# Mutating an antibody Fv against a Sphingopyxis 2'-5' RNA ligase

The target is the 2'-5' RNA ligase of an unclassified Sphingopyxis: MEPILRYFLGFQVAADRAGWLARRLPPTGDMFAQIQPHLHHLTLCTIAETALPHPFLRQRVAAALGGDLPAAATIPFGRIVARDMGVELVTVGSVSAIRTLCESLVARLAAQGIEPLHRKPGLRPHITLGYGACVFDPVPLAWSWTPHNLVLVESHVGHRRHRVLQSWGLPPPAQGLFDFMADELPAIRRAA

The starting Fv, with its heavy chain (HC) and light chain (LC) each numbered sequentially, is: VH: EVQLVQSGAEVKKPGSSVKVSCKASGYTFTSYDMHWVRQAPGQGLEWIGEIIPRFGKPNYNQKFKDRATLTVDKSTSTAYMELSSLRSEDTAVYYCARVIDPSTPHEAFLIWGQGTLVTVSS VL: DIQMTQSPSSVSASVGDRVTITCKASQGISNYLAWYQQKPGKSPKLLIYAAHKLASGVPSRFSDSGSGTDFTLTISSLQPEDFATYFCQQSYGLPFTFGGGTKVEIK

This is the structural model for those sequences.
Amino acid sequence: MEPILRYFLGFQVAADRAGWLARRLPPTGDMFAQIQPHLHHLTLCTIAETALPHPFLRQRVAAALGGDLPAAATIPFGRIVARDMGVELVTVGSVSAIRTLCESLVARLAAQGIEPLHRKPGLRPHITLGYGACVFDPVPLAWSWTPHNLVLVESHVGHRRHRVLQSWGLPPPAQGLFDFMADELPAIRRAA
Amino acid sequence: EVQLVQSGAEVKKPGSSVKVSCKASGYTFTSYDMHWVRQAPGQGLEWIGEIIPRFGKPNYNQKFKDRATLTVDKSTSTAYMELSSLRSEDTAVYYCARVIDPSTPHEAFLIWGQGTLVTVSS
Amino acid sequence: DIQMTQSPSSVSASVGDRVTITCKASQGISNYLAWYQQKPGKSPKLLIYAAHKLASGVPSRFSDSGSGTDFTLTISSLQPEDFATYFCQQSYGLPFTFGGGTKVEIK
């Protein structure tokens, strides 16, 4: 099988949270292929898939994202679920903020002639934890995540490796400035 | 009241096994991780492992992996720690402990059982 | 394994004194640190978690400073009920590990 390079914009899960998520996977037996914690991420959009490195993609994306960036958005994760192709951490509640952020970035890419691949109406935020057939009832897991470090990633499909080509700091929402400065993890009182 | 109540003290011979119970009350048992920690007389604390009660899924300190077995009984809200091939060095107070917040990787132990003294002597 | 080194191993102090206890991790642990108080024959009691957050019901005279590898527990004005042994604990990586303890004794 030829290696595939997949380029996406998104957020990486910090190593400590990723390790913690990995320990909370249901027992799935040998049929399940866990994604290594350092590869845990949320994809906003897939930009390109190529057989060889894309020589100008980083520069084109950087030009598209060169102005004032949209504010960071909170993603209300609430459940680990089994799906046909694997296990995901998914949201519970409103995703309008992260969808608006995603559409703002897509519009900037479009203005530079970059059309994301495989787009569907409305982002469905999720973090894939592994692949393979699994059956279990949804597992509650509450995590309100406000990632600020937007990354352009070159994913080496089949080699379990991500290479960050560039990152951008997203500004905090004006109302959420204190929440951002307090901790990227939810405070126990706010999470309750 | 949230409580963890452990089984009573035990005296064991070298080479035998011990199984300590920890009955939880006052909270949803399957929502919080359960940890096991021991303390030898006059010494510090040592983490044995954790169990995720919803699945009965344990994670062990590698030091204990081949001798420790962590299990749960969800119907009685009870966690168990079994330690086999006991040696005199295993003489300690064994604690079960519950994390403060099930939604954060900052795993700190808010609720502790009263401890179970296990004495290993010939 | 991440080694947690506490110092001093003991301290003699009087009621009203400021007491500081240090905890050093063998590698960076960000803010994945907790502090416990333990009295003889009793279970440990959580004082501080996530490096700087005071557990519910713990007096404000207890505080932590530091991050990464070096952390300090401070008791701003020692009270009679504070004579105990104190432990730090990291939750950054498995196995979770504890410091060796610091015994705070009456002078």
């Amino acid at each position: 099988m030829e290696p595939i390079l997949r380029y996406f914009l998104g957020f990486q899960v910090a190593a400590d949270r990723a390790g913690w998520l990995a320990r909370r996977l249901p027992p799935t037996g040998d049929m399940f292929a866990q994604i290594q914690p350092h590869l845990h991420h949320l994809t906003l959009c897939t930009i390109a898939e190529t057989a060889l490195p894309h020589p100008f993609l980083r520069q084109r994306v950087a030009a598209a994202l060169g102005g004032d960036l949209p504010a960071a958005a909170t993603i209300p994760f609430g459940r680990i679920v089994a799906r046909d192709m694997g296990v995901e951490l998914v949201t519970v509640g409103s995703v309008s903020a992260i969808r608006t952020l995603c559409e703002s970035l897509v519009a900037r890419l479009a203005a530079q002639g970059i059309e994301p691949l495989h787009r569907k109406p409305g982002l469905r935020p999720h973090i894939t934890l592994g692949y393979g057939a699994c059956v279990f009832d949804p597992v509650p897991l509450a995590w309100s995540w406000t990632p600020h470090n937007l990354v352009l990633v070159e994913s080496h499909v089949g080699h379990r490796r991500h290479r960050v080509l560039q990152s951008w700091g997203l500004p905090p929402p004006a109302q959420g400035l204190f929440d951002f400065m307090a901790d990227e993890l939810p405070a126990i009182r706010r999470a309750a | 009241e949230v409580q963890l109540v452990q089984s009573g003290a035990e005296v064991k011979k070298p080479g035998s096994s011990v199984k300590v119970s920890c009955k939880a009350s006052g909270y949803t048992f399957t929502s919080y991780d359960m940890h096991w920690v021991r303390q030898a007389p006059g010494q510090g604390l040592e983490w044995i492992g954790e169990i995720i009660p919803r699945f009965g899924k344990p994670n062990y300190n590698q030091k204990f992996k081949d001798r420790a077995t962590l299990t749960v009984d969800k119907s009685t809200s009870t966690a168990y720690m079994e330690l086999s091939s006991l040696r005199s060095e295993d003489t300690a107070v064994y604690y079960c402990a519950r994390v403060i917040d099930p939604s954060t990787p900052h795993e700190a132990f808010l609720i502790w059982g009263q401890g179970t003294l296990v004495t290993v002597s010939s | 394994d991440i080694q947690m080194t506490q110092s001093p191993s003991s301290v003699s102090a009087s009621v009203g004194d400021r007491v500081t206890i240090t905890c050093k991790a063998s590698q960076g642990i960000s803010n994945y640190l907790a502090w416990y108080q333990q009295k003889p024959g009793k279970s440990p009691k959580l004082l501080i978690y996530a490096a700087h957050k005071l557990a519910s019901g713990v007096p404000s005279r207890f505080s932590d400073s530091g991050s990464g590898t070096d952390f300090t527990l401070t008791i701003s004005s020692l009270q009679p009920e504070d004579f105990a042994t104190y432990f730090c604990q990291q939750s950054y990586g498995l196995p979770f590990t504890f410091g060796g303890g610091t015994k705070v004794e009456i002078k």

All structures and outcomes here are computed predictions, and real binding may differ.

1. Is the HC S103G variant predicted to bind worse than the starting design, our first reference? Yes, it is worse. In CDR-H3, the serine rests against target A142, and its backbone hydrogen bonds to target R17. Glycine only grazes these two and target W20. Removing the side chain may loosen the loop enough to cost even a backbone bond, and the serine stays.

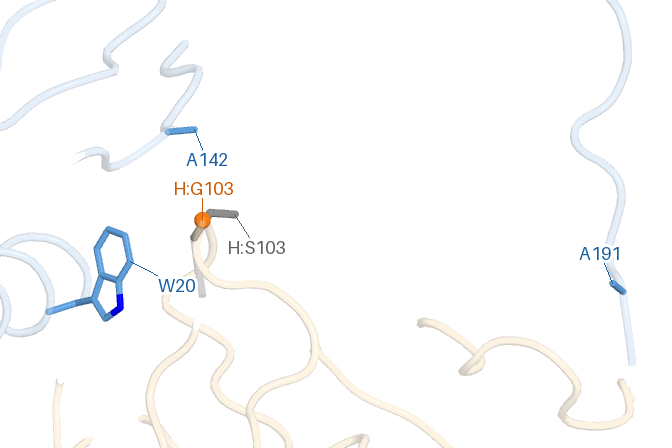
HC S103G beside target W20, A142 and A191, with the old side chain in gray, the new in orange and target residues in blue. Only one of the repeated predictions is pictured each time, with dashes for its possible hydrogen bonds; only those that persist from model to model count as bonds in the text.

2. Does LC Y32F improve the predicted affinity? No, affinity is about steady. The CDR-L1 tyrosine lies against target D16 and hydrogen bonds to it. Phenylalanine keeps the ring contact without the bond, which suggests that the hydroxyl adds little. The reference is unchanged.

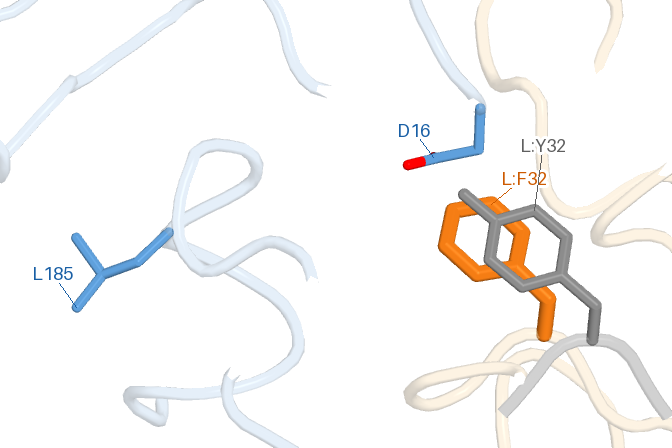
LC Y32F beside target D16 and L185.

3. Is LC G93K expected to bind better, worse or the same as the reference? Better. Neither glycine nor lysine makes a lasting contact with the target from this CDR-L3 position, so the contacts do not explain the gain. This variant becomes the reference.

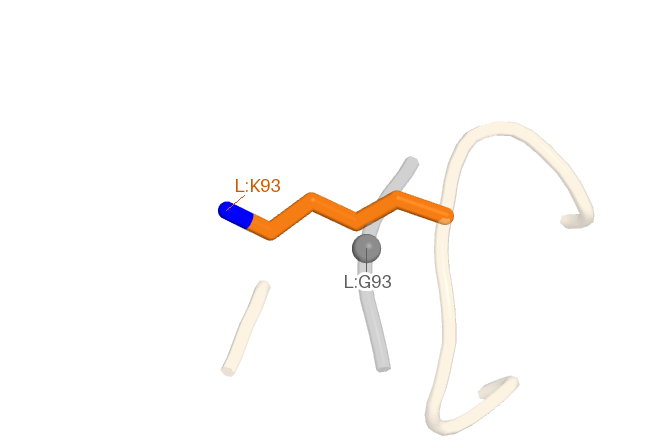
LC G93K, with no target residue near enough to draw.

4. Is HC I52F + LC Y32D a worse binder in the model? No, it is better, and both mutations carry forward. In CDR-H2, the isoleucine only brushes target R23 and R24, whereas phenylalanine settles against R24. The new LC aspartate gives up the tyrosine's contacts with target D16 and forms a salt bridge with target R17, though it sits near D16's like charge. As the pose shifts, HC R54 bonds to the backbone of target D137, HC F55 meets target R24, and HC K57 trades bonds to the target backbone at R23 and L25 for contact with P27. A ring against one arginine and an acid beside another could each help, but neither is tested alone.

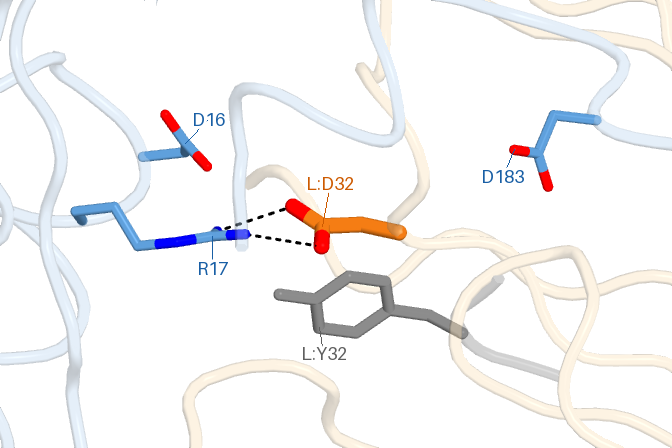
LC Y32D beside target D16, R17 and D183.

5. Does HC E107M raise the computed affinity? No, affinity drops. The CDR-H3 glutamate forms a salt bridge with target R23, while the neutral methionine merely skims target W20. The pose moves and CDR-H2 contacts rearrange, with HC R54 losing its bond to target D137. The missing charge pair is the likely cause, and the glutamate is kept.

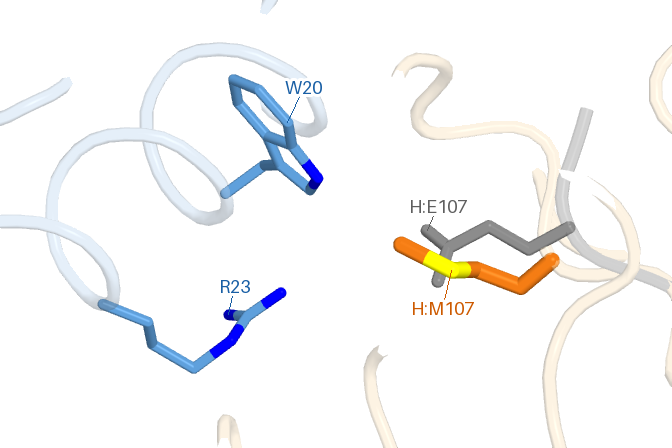
HC E107M beside target W20 and R23, with the old binder laid onto the new pose.

6. Is modelled binding better, worse or the same with HC D101G? Better, and this is the new reference. Neither residue has a consistent contact with the target, but the pose shifts and LC K53 gains a salt bridge with target E184. Glycine may let CDR-H3 settle differently, though the contacts leave the cause open.

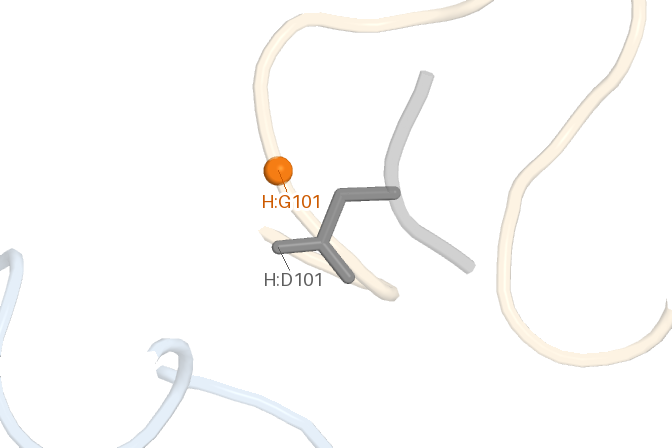
HC D101G, with no target residue near enough to draw.

7. Is HC Y32Q + HC H106G expected to bind worse than the reference? Yes, far worse, and both are dropped. In the reference, the CDR-H1 tyrosine has no stable target contact, while the CDR-H3 histidine leans on target E184. The variant cannot be placed reliably on the target, so its contacts are unknown. Losing the histidine is a plausible cause, but the tyrosine could matter indirectly.

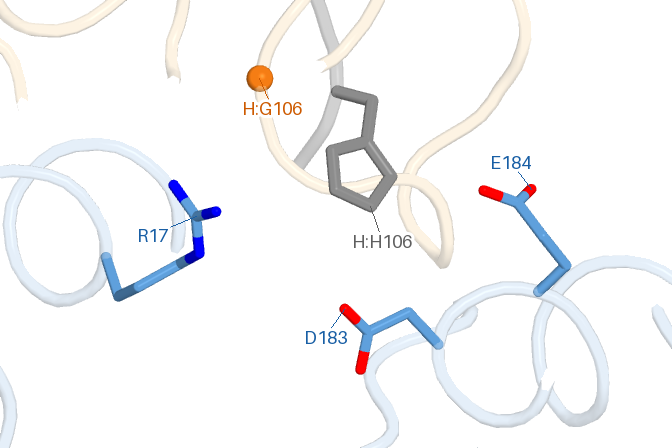
HC H106G beside target R17, D183 and E184, with the variant laid onto the earlier design's pose.

8. Does HC T28I improve the expected affinity? No, it holds about level, and the reference stands. Neither side chain engages the target from this spot in CDR-H1. The salt bridge between LC K53 and target E184 disappears at no evident cost, so that bridge probably does not account for the gain from HC D101G.

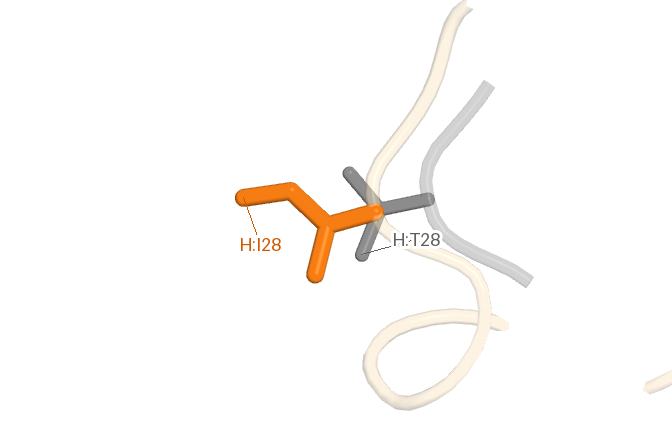
HC T28I, with no target residue near enough to draw.

9. Is HC P102A predicted to be a better, worse or equivalent binder? About equivalent, so it is not adopted. The CDR-H3 proline touches target A187, and alanine loses that contact. In the shifted pose, HC E50 meets target R23, while HC R54 leaves target V139 and LC K53 loses its bridge. These changes seem either minor or mutually offsetting.

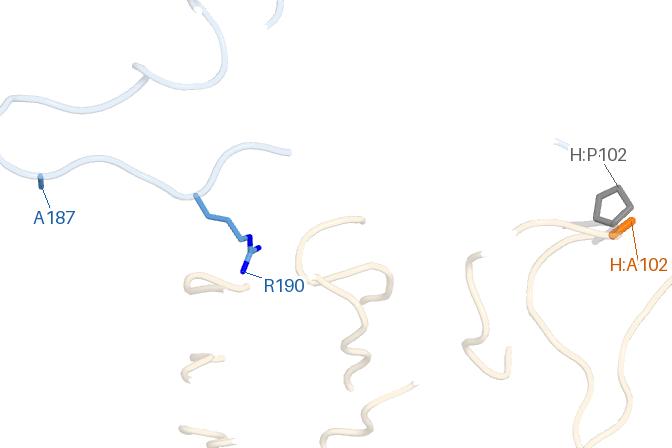
HC P102A beside target A187 and R190.

10. Is computed binding worse with HC P105L? Yes, much worse. The proline nestles against target R17, W20 and W143, and leucine reaches the same residues. However, the pose moves, HC E107 loses contact with target W20, and the LC K53 bridge opens. Proline's ring probably holds CDR-H3 in a shape that a hydrophobic side chain alone cannot maintain. The proline stays.

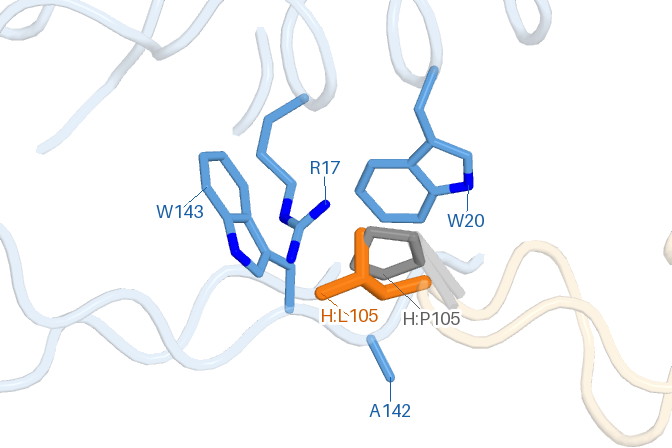
HC P105L beside target R17, W20, A142 and W143.

11. Does HC D33V + HC P105F strengthen predicted binding? No, it weakens it, and neither is kept. In CDR-H1, valine replaces the aspartate's salt bridge to target R24 with a faint touch. Phenylalanine retains the proline's contacts with target R17 and W20 but misses W143. The backbone hydrogen bond from HC T104 to target W20 also goes, as does the LC K53 bridge. Either mutation could be responsible. Since this pair costs less than HC P105L despite the larger side chain, bulk alone seems a poor explanation at that position.

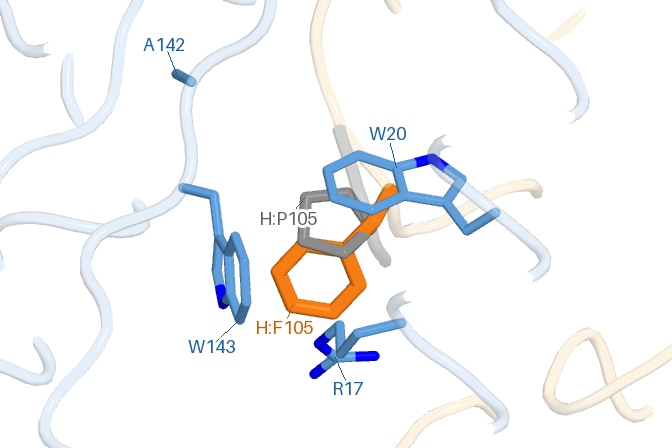
HC P105F beside target R17, W20, A142 and W143.

12. Does HC H106K bind better, worse or the same in the model? Far worse, so the histidine remains. Lysine swaps the contact with target E184 for one with D183 and a hydrogen bond to the backbone of A182, but its positive charge lands near target R17. The pose shifts, and although HC K57 gains contacts, HC T104 and HC E107 lose target W20 and HC F55 loses target F136. Repulsion and the disturbed fit may outweigh the appeal of nearby acids.

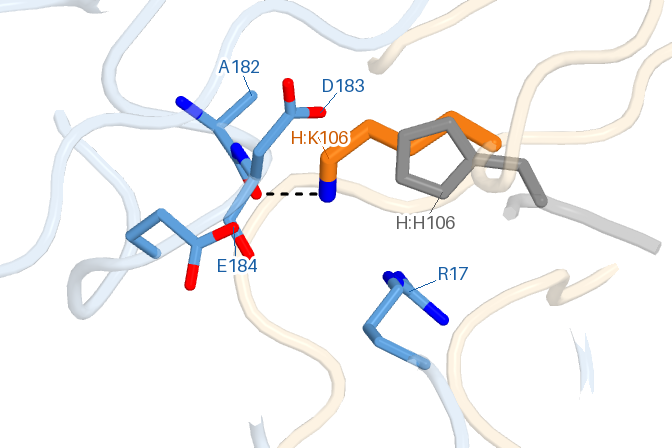
HC H106K beside target R17, A182, D183 and E184.

13. Is HC N59V predicted to bind worse than the reference? Yes, by a wide margin, and it is discarded. The CDR-H2 asparagine scarcely reaches target R23, whereas valine sits against it. Elsewhere, HC R54 loses contact with target V139. A polar residue may suit this charged neighborhood better, but the contacts do not explain so large a drop.

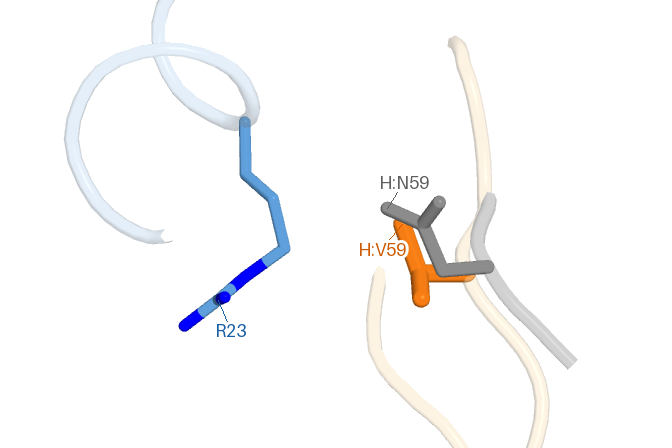
HC N59V beside target R23.

14. Does HC R54L improve the modelled affinity? No, affinity falls. The arginine hydrogen bonds to the target backbone at D137 and P138 and lies along V139. Leucine's side chain cannot make those bonds and only grazes V139, and the LC K53 bridge is lost too. This target loop appears to favor a long hydrogen bond donor, and the arginine is retained.

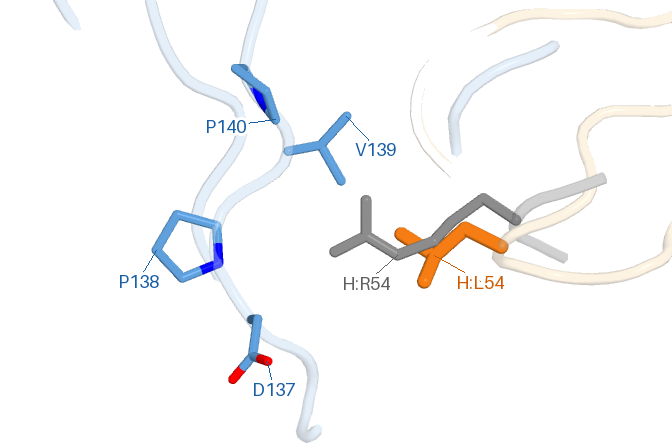
HC R54L beside target D137, P138, V139 and P140.

15. Is expected binding better, worse or the same with HC F52R? Much worse, so the phenylalanine stays. Its ring rests against target R24 and V139. Arginine adds hydrogen bonds to the target backbone at R23, R24 and L25, but brings a positive charge up against R24. In the altered pose, HC E50 forms a salt bridge with target R24, while HC F55 gains target P27 and loses R24, L25 and F136. The repulsion and lost aromatic packing probably cost more than the new bonds repay.

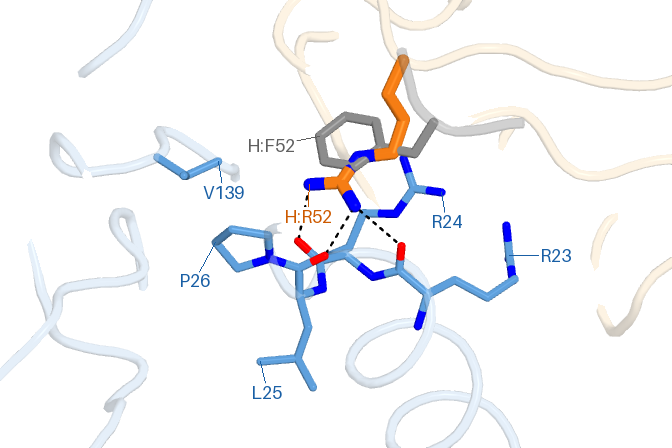
HC F52R beside target R23, R24, L25, P26 and V139.

The best design overall carries HC I52F + HC D101G + LC Y32D + LC G93K. It is predicted to bind far better than the start, with moderate confidence in the modelled interface.

Its sequence is: VH: EVQLVQSGAEVKKPGSSVKVSCKASGYTFTSYDMHWVRQAPGQGLEWIGEIFPRFGKPNYNQKFKDRATLTVDKSTSTAYMELSSLRSEDTAVYYCARVIGPSTPHEAFLIWGQGTLVTVSS VL: DIQMTQSPSSVSASVGDRVTITCKASQGISNDLAWYQQKPGKSPKLLIYAAHKLASGVPSRFSDSGSGTDFTLTISSLQPEDFATYFCQQSYKLPFTFGGGTKVEIK

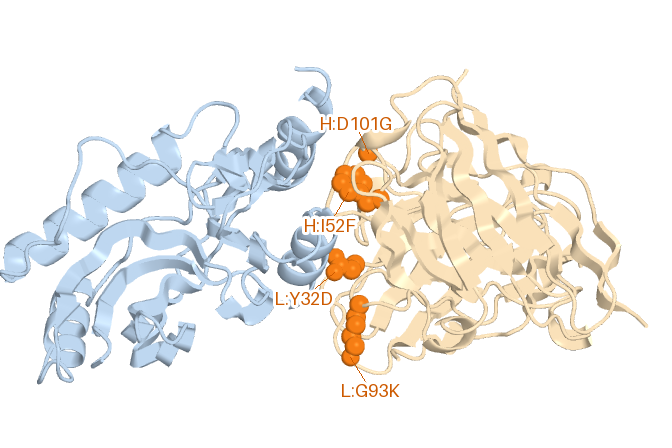
The final complex, with the target in pale blue, the binder in pale orange and side chains that differ from the start as orange spheres.

What does this target want from a binder? The predictions favor acids facing its arginines: HC E107 at target R23, HC D33 at R24 and LC D32 at R17, though only the first is tested alone. In CDR-H2, they favor aromatic rings at HC F52 and HC F55 against target R24 and V139, with HC R54 donating hydrogen bonds to the target backbone. In CDR-H3, they favor HC S103 beside target A142, HC P105 against target W20 and W143, and HC H106 beside target E184. HC G101 and LC K93 also help, without any steady contact.

The predictions argue against new positive charges near target R17 or R24, and against hydrophobic replacements for HC R54, HC N59 or HC E107. They also discourage giving up the proline at HC 105, even for a side chain that reaches the same target residues.